Client: The target is a ubiquitin-like protease family profile domain-containing protein from Bradyrhizobium: MNYEIGGERYTAVLGPKGPNDVHLIHHPRAADEAAPAPATSSHDRSGRALGATEWLGDEHIQRDYELLTQQLQVNHPNLAAGTRFVDPLIAFQLSWGAERDALSALQRIIYDRDDNDVAHFLFLPVNDAGATDPNGTHWSLLLIDRRPERQPVAYHYDSVQGHNDGPAERLAARLGVTFLQRAGMAPQQNGYDCGVFVVDGTRELVRRLAQGERPQDEPLHLDNLVANRQALRDRLRG

The starting nanobody, numbered sequentially, is: QVQLVESGGGLVQVGGSLRLSCVVSGSISSRYILGWYRQAPGKRREMVADIFSNGHAIYAGSVKGRFTISRDNAKKTSYLQMNNVKPEDTGVYYCRLLSRGSYWGQGTQVTVSS

Folding the sequences together gives this model.
Amino acid sequence: MNYEIGGERYTAVLGPKGPNDVHLIHHPRAADEAAPAPATSSHDRSGRALGATEWLGDEHIQRDYELLTQQLQVNHPNLAAGTRFVDPLIAFQLSWGAERDALSALQRIIYDRDDNDVAHFLFLPVNDAGATDPNGTHWSLLLIDRRPERQPVAYHYDSVQGHNDGPAERLAARLGVTFLQRAGMAPQQNGYDCGVFVVDGTRELVRRLAQGERPQDEPLHLDNLVANRQALRDRLRG
Amino acid sequence: QVQLVESGGGLVQVGGSLRLSCVVSGSISSRYILGWYRQAPGKRREMVADIFSNGHAIYAGSVKGRFTISRDNAKKTSYLQMNNVKPEDTGVYYCRLLSRGSYWGQGTQVTVSS
Repeated sequence: MNYEIGGERYTAVLGPKGPNDVHLIHHPRAADEAAPAPATSSHDRSGRALGATEWLGDEHIQRDYELLTQQLQVNHPNLAAGTRFVDPLIAFQLSWGAERDALSALQRIIYDRDDNDVAHFLFLPVNDAGATDPNGTHWSLLLIDRRPERQPVAYHYDSVQGHNDGPAERLAARLGVTFLQRAGMAPQQNGYDCGVFVVDGTRELVRRLAQGERPQDEPLHLDNLVANRQALRDRLRG
Repeated sequence: QVQLVESGGGLVQVGGSLRLSCVVSGSISSRYILGWYRQAPGKRREMVADIFSNGHAIYAGSVKGRFTISRDNAKKTSYLQMNNVKPEDTGVYYCRLLSRGSYWGQGTQVTVSS
């Protein structure tokens, strides 16, 4: 599917792995096709390698979400069946795609292969990119608790508190969730680790869900989260 | 194409002050992180400070309270005010622009003498 954000063009392509396997192809303008100037550090963005101070791209988050999905399916199959780790590009489509396309994408996320709505927990990366500026600078995390016995609630985790409140409100609204709460998250200690907080925050929340913890009147706070870039680099290597 | 030009480096006495500037030119998005990184001889390049377009700043622990990063979005310029400098602040200071990728300046030498 083709769409345009801030004058930049994108094509969404479904992969072979099912409805959550969406690949978004950016069509840069001719002036923007040049690779960034070589840096003193690695700049290969074609694979899963992650540099020591590299801002995480969509692919890094998505790859780690794939690894977490596989691990959860083995270790906690019932939780895995009710949990979705949303591709950052699908989350972007949910936020900024045409409303009909966003609703279609949501349906593909929440239904299983038998057309049952079993998605109790959605983890969505939130980016501050938007319709007029496709180059975001910050990742945060939205957890949507969709358990059927209660009204849906979105919890927003941001390692730079308040930065992505607007984008998170937009994404929650596009998903029809009217209750959004800010949850605690440990602050990042540099300008480039926000994506590490997203993946490690997701992993910690999943660990707590697997132990039977659930958000109630309070979110599951991540004020003591320890982000570990090296562990992520090791997982992305293989 | 994006270009970053640092200035303001030089020799400074221990306990002194120095102000670095970085001017961004070229076509870029409206949002980007500007930062200052430094590299001492034989060491890896390390973050000193990063500043978001809205002015939120993050500092390495070793410089917190002594250095201040700021930016002027209209001039596409980042500043690093270095106060109470120490010998360990010696190194080449690089301006960084971060969005989907990284752009680096040429570096400016800061030497702290006792």

Where does it sit?

Consultant: Mostly on target loops, around Trp55, Asp128 to His138, Val160 and Gln188 to Tyr192, with helical Asp58 and His163 also involved. All structures and binding effects here are computed rather than measured, however believable they seem. Each variant is compared with the template, the best design so far.

Client: What does p.Arg31Asp do? This CDR1 arginine hydrogen-bonds to the backbone of target Asp128.

Consultant: Predicted affinity falls, and the variant has no reliable pose. A negative side chain probably suits the neighborhood of target Asp128 and Asp133 poorly.

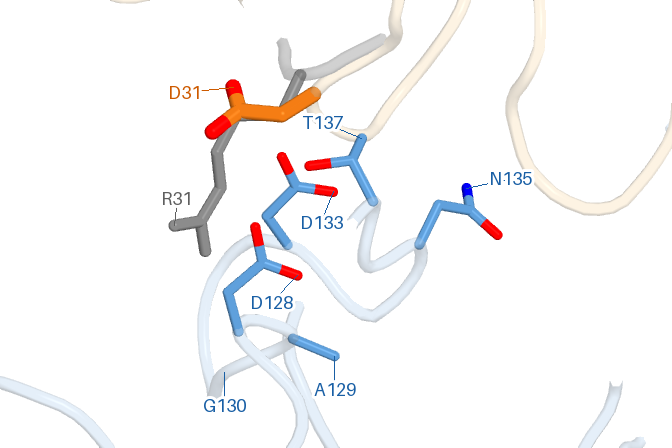
The p.Arg31Asp change near target Asp128 and Asp133, with the old side chain gray, the new one orange and target residues blue. These views use one predicted model apiece and draw its polar contacts as dashes; only those that persist from model to model count as bonds in the text.

Client: And p.Ser29Asn/p.Arg31Ser/p.Asp50Thr? Besides Arg31, it replaces Ser29, which grazes target Asp133 and Asn135, and CDR2's Asp50, which lies against target Gly191 and hydrogen-bonds to its backbone.

Consultant: That is expected to be a much weaker binder, with its placement uncertain. Two hydrogen bonds are at risk, but the changes' effects can't be separated.

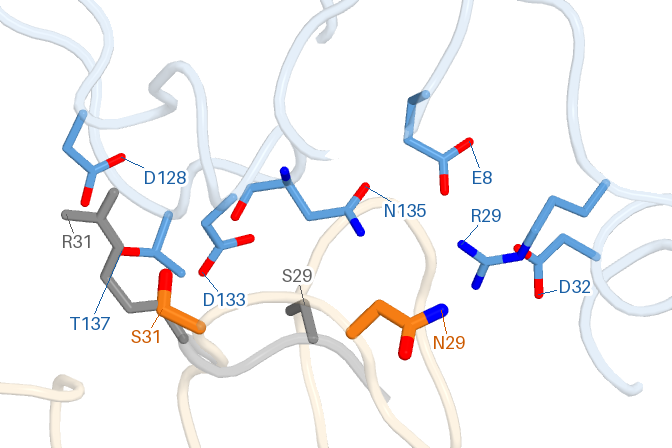
The p.Arg31Ser and p.Ser29Asn changes near target Asp128, Asp133 and Asn135.

Client: What about p.Ser30Leu/p.Tyr32Phe/p.Phe52Val? Ser30 hydrogen-bonds to target Asp133, Tyr32 brushes Thr137, and CDR2's Phe52 rests against His138, Val160 and His163.

Consultant: Together they are predicted to destabilize the complex greatly, and no dependable pose emerges. Leucine lacks serine's hydroxyl and valine covers less than a ring, so either might contribute.

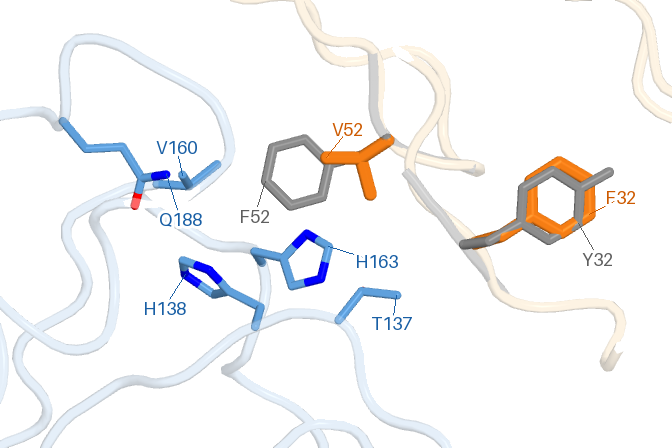
The p.Phe52Val and p.Tyr32Phe changes near target Thr137, His138, Val160 and His163.

Client: How does p.Ile58Val fare? This CDR2 isoleucine lies along target Gln188, Gln189 and Asn190.

Consultant: It is computed to be unfavorable. The pose is uncertain, but removing one methyl group may loosen the fit against that loop.

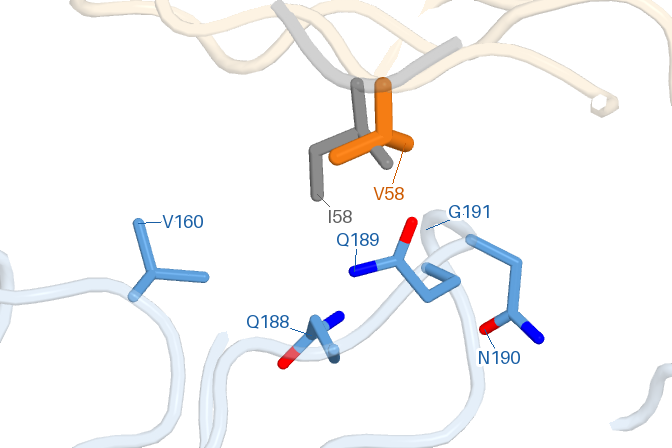
The p.Ile58Val change beside target Gln188 to Gly191.

Client: And p.Arg31Leu/p.Ser99Ala/p.Ser102Lys? Arg31 has its bond to target Asp128. In CDR3, Ser99 skims target Trp55 and Gly136, while Ser102 has no lasting contact.

Consultant: The combination is predicted to diminish binding, and its position on the target is unresolved. Losing the positive charge at 31 could matter, though the CDR3 changes may too.

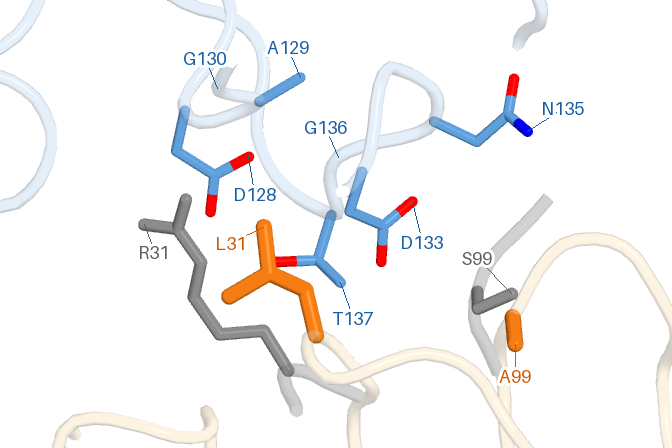
The p.Arg31Leu and p.Ser99Ala changes near target Asp128, Asp133 and Gly136.

Client: What happens with p.Asp50Tyr, replacing the residue bonded to target Gly191?

Consultant: Predicted affinity falls sharply, without a trustworthy pose. A ring may be too bulky where aspartate approaches the backbone so closely.

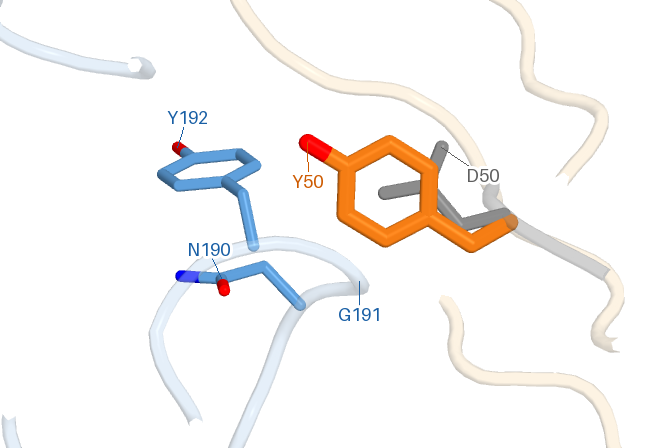
The p.Asp50Tyr change beside target Asn190, Gly191 and Tyr192.

Client: Take p.Ser29Gly/p.Phe52Arg/p.His56Arg. Ser29 lightly meets target Asp133 and Asn135, Phe52 covers His138, Val160 and His163, and CDR2's His56 also touches Val160.

Consultant: This is computed to be strongly unfavorable, and the nanobody can't be placed with confidence. Two flexible, charged chains may be poor substitutes for rings around target Val160, although no change is isolated.

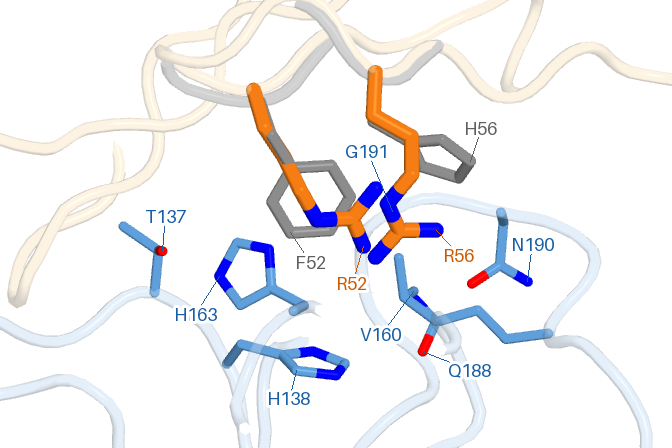
The p.Phe52Arg and p.His56Arg changes near target His138, Val160 and His163.

Client: What of p.Ile58Ala, at the contact with target Gln188 to Asn190?

Consultant: A much weaker binder is expected, again with no settled pose. Alanine fares worse than valine, suggesting that this position needs bulk.

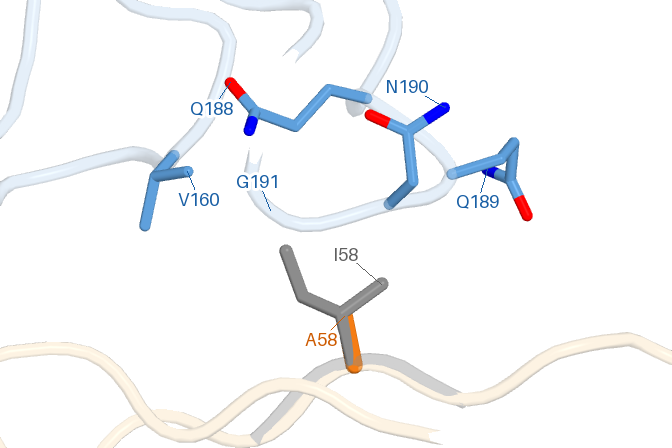
The p.Ile58Ala change beside target Gln188 to Gly191.

Client: And p.Ser102Arg, where the serine has no persistent target contact?

Consultant: It is predicted to diminish binding greatly and leaves the pose in doubt. The template's contacts don't explain why.

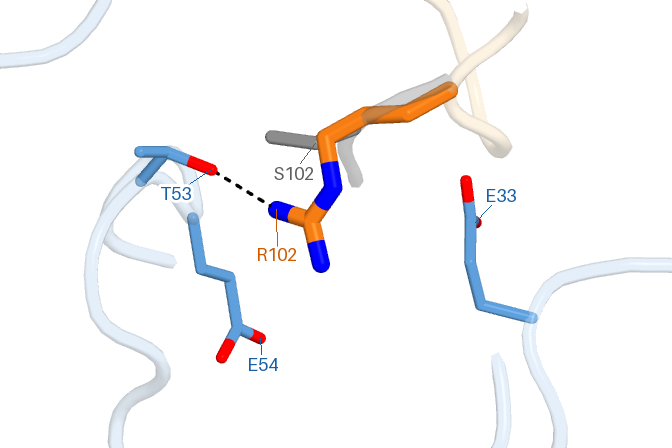
The p.Ser102Arg change with target Glu33, Thr53 and Glu54.

Client: How about p.Phe52Tyr/p.Ile58Phe/p.Gly101Asp? Phe52 meets target His138, Val160 and His163, Ile58 meets Gln188 to Asn190, and CDR3's Gly101 touches nothing steadily.

Consultant: Predicted affinity rises sharply, and this becomes the template. The pose shifts. Tyr52 hydrogen-bonds to target His138 and Gln188 and lies against His138, His163 and Gly191. Phe58 keeps isoleucine's contacts and adds Val160 and Gly191, while Asp101 has no steady partner here. The added hydroxyl and broader ring plausibly help, but neither can be credited alone.

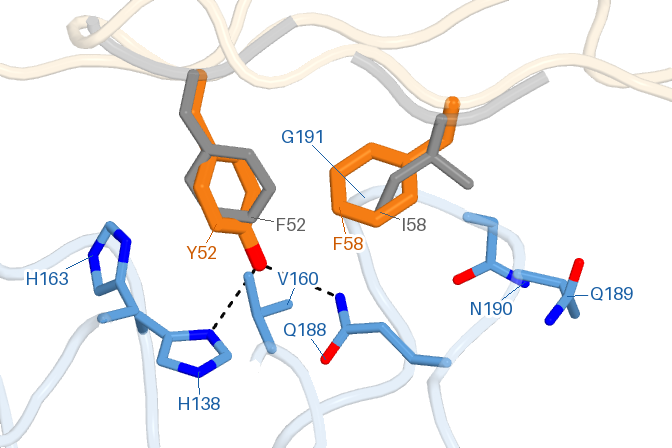
The p.Phe52Tyr and p.Ile58Phe changes among target His138, Val160, His163 and Gln188 to Gly191.

Client: On that template, what does p.Asp50Asn do? Asp50 still bonds to target Gly191.

Consultant: It is predicted to destabilize the complex severely, with no reliable pose. Asparagine is nearly the same size, so the carboxylate itself probably matters, perhaps as an acceptor for the backbone NH. That also fits the threonine and tyrosine variants.

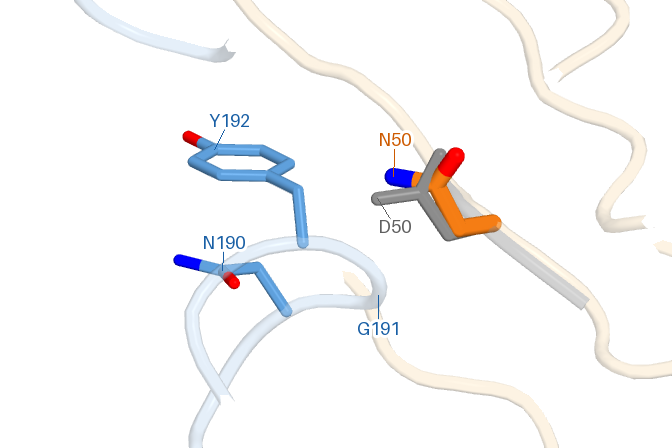
The p.Asp50Asn change beside target Asn190, Gly191 and Tyr192.

Client: And p.Ile28Val, at a CDR1 residue without stable target contact?

Consultant: That is predicted to boost binding, so it joins the template. Val28 makes no steady contact either, leaving the gain unexplained by the interface.

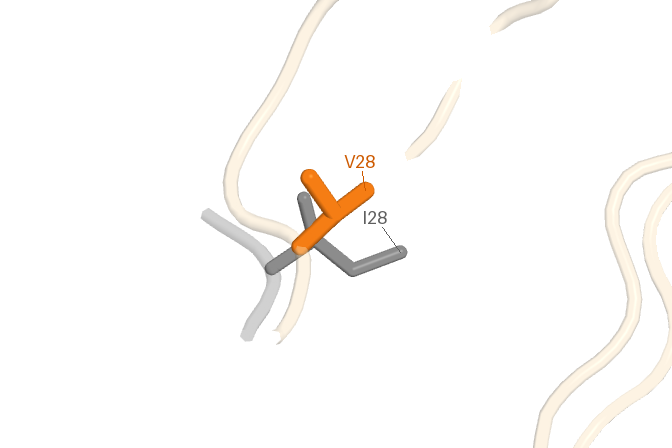
The p.Ile28Val change, with no target residue near enough to draw.

Client: What about p.Ser30Gly/p.Phe58Met/p.Arg100His? Ser30 hydrogen-bonds to target Asp133, Phe58 spans Val160 and Gln188 to Gly191, and CDR3's Arg100 forms salt bridges with target Asp58 and Glu59.

Consultant: Predicted affinity falls steeply, and the placement is unclear. A hydroxyl, an aromatic ring and a dependable positive charge go at once, and any of them could be responsible.

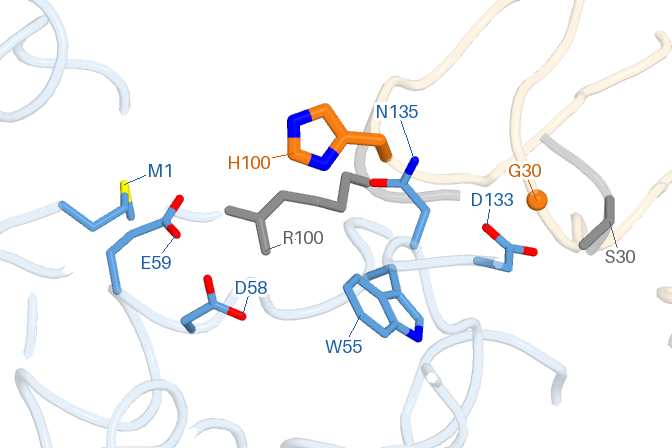
The p.Arg100His and p.Ser30Gly changes near target Asp58, Glu59 and Asp133.

Client: And p.Arg31Lys? Arg31 now lies against target Asp128, with a salt bridge and a hydrogen bond to its backbone, while its own backbone bonds to Asp133.

Consultant: This is expected to be a much stronger binder and becomes the template. Lys31 keeps only the bond to the Asp128 backbone, so contacts don't account for the gain. Unlike aspartate, serine and leucine, it preserves the positive charge, which probably suits this acidic loop.

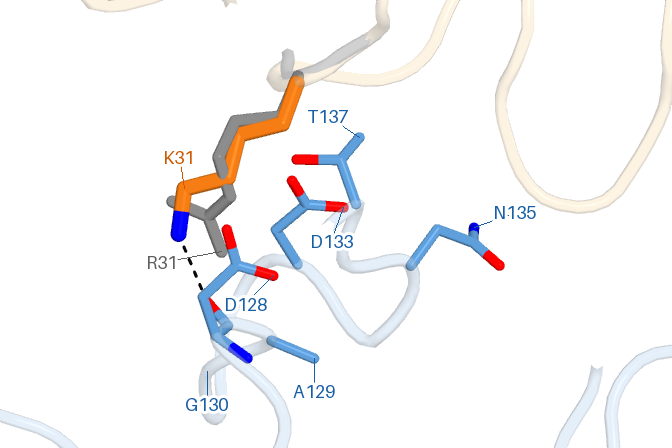
The p.Arg31Lys change near target Asp128 and Asp133.

Client: Which design is best overall?

Consultant: The one carrying p.Ile28Val/p.Arg31Lys/p.Phe52Tyr/p.Ile58Phe/p.Gly101Asp. It has a confidently modelled interface and is predicted to bind far more strongly than the start: QVQLVESGGGLVQVGGSLRLSCVVSGSVSSKYILGWYRQAPGKRREMVADIYSNGHAFYAGSVKGRFTISRDNAKKTSYLQMNNVKPEDTGVYYCRLLSRDSYWGQGTQVTVSS

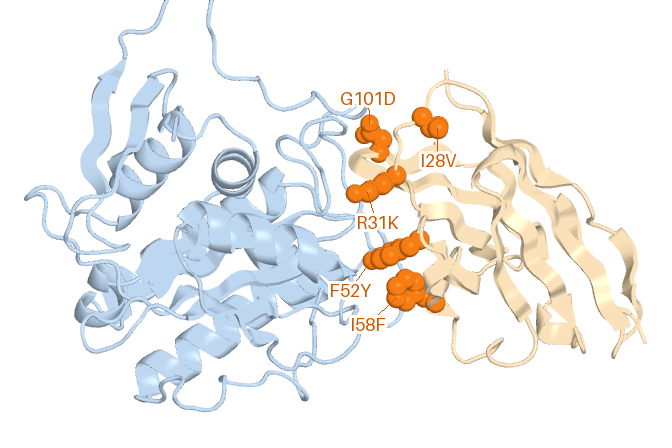
The final complex, with the target pale blue, the binder pale orange and the changed side chains as orange spheres.

Client: So what does this target want from a binder?

Consultant: In CDR2, the predictions favor aspartate at 50 for the target's Gly191 backbone, tyrosine at 52 for His138 and Gln188, and phenylalanine at 58 across Val160 and Gln188 to Gly191. In CDR1, they favor valine at 28 and lysine at 31, with Ser30 retained for target Asp133.

In the final model, CDR3 pairs Arg100 with target Asp58 and Glu59, and Asp101 with target Arg45, though neither position is tested alone. The unchanged Tyr37, Met47 and Leu98 supply hydrophobic contact with target Tyr192 and Trp55, while Asn54 and Arg96 hydrogen-bond to target His163 and Thr53.

The predictions argue against replacing Asp50, shrinking residue 58, losing the positive charge at 31 or putting arginine at 102. Less certainly, they disfavor giving up the ring at 52.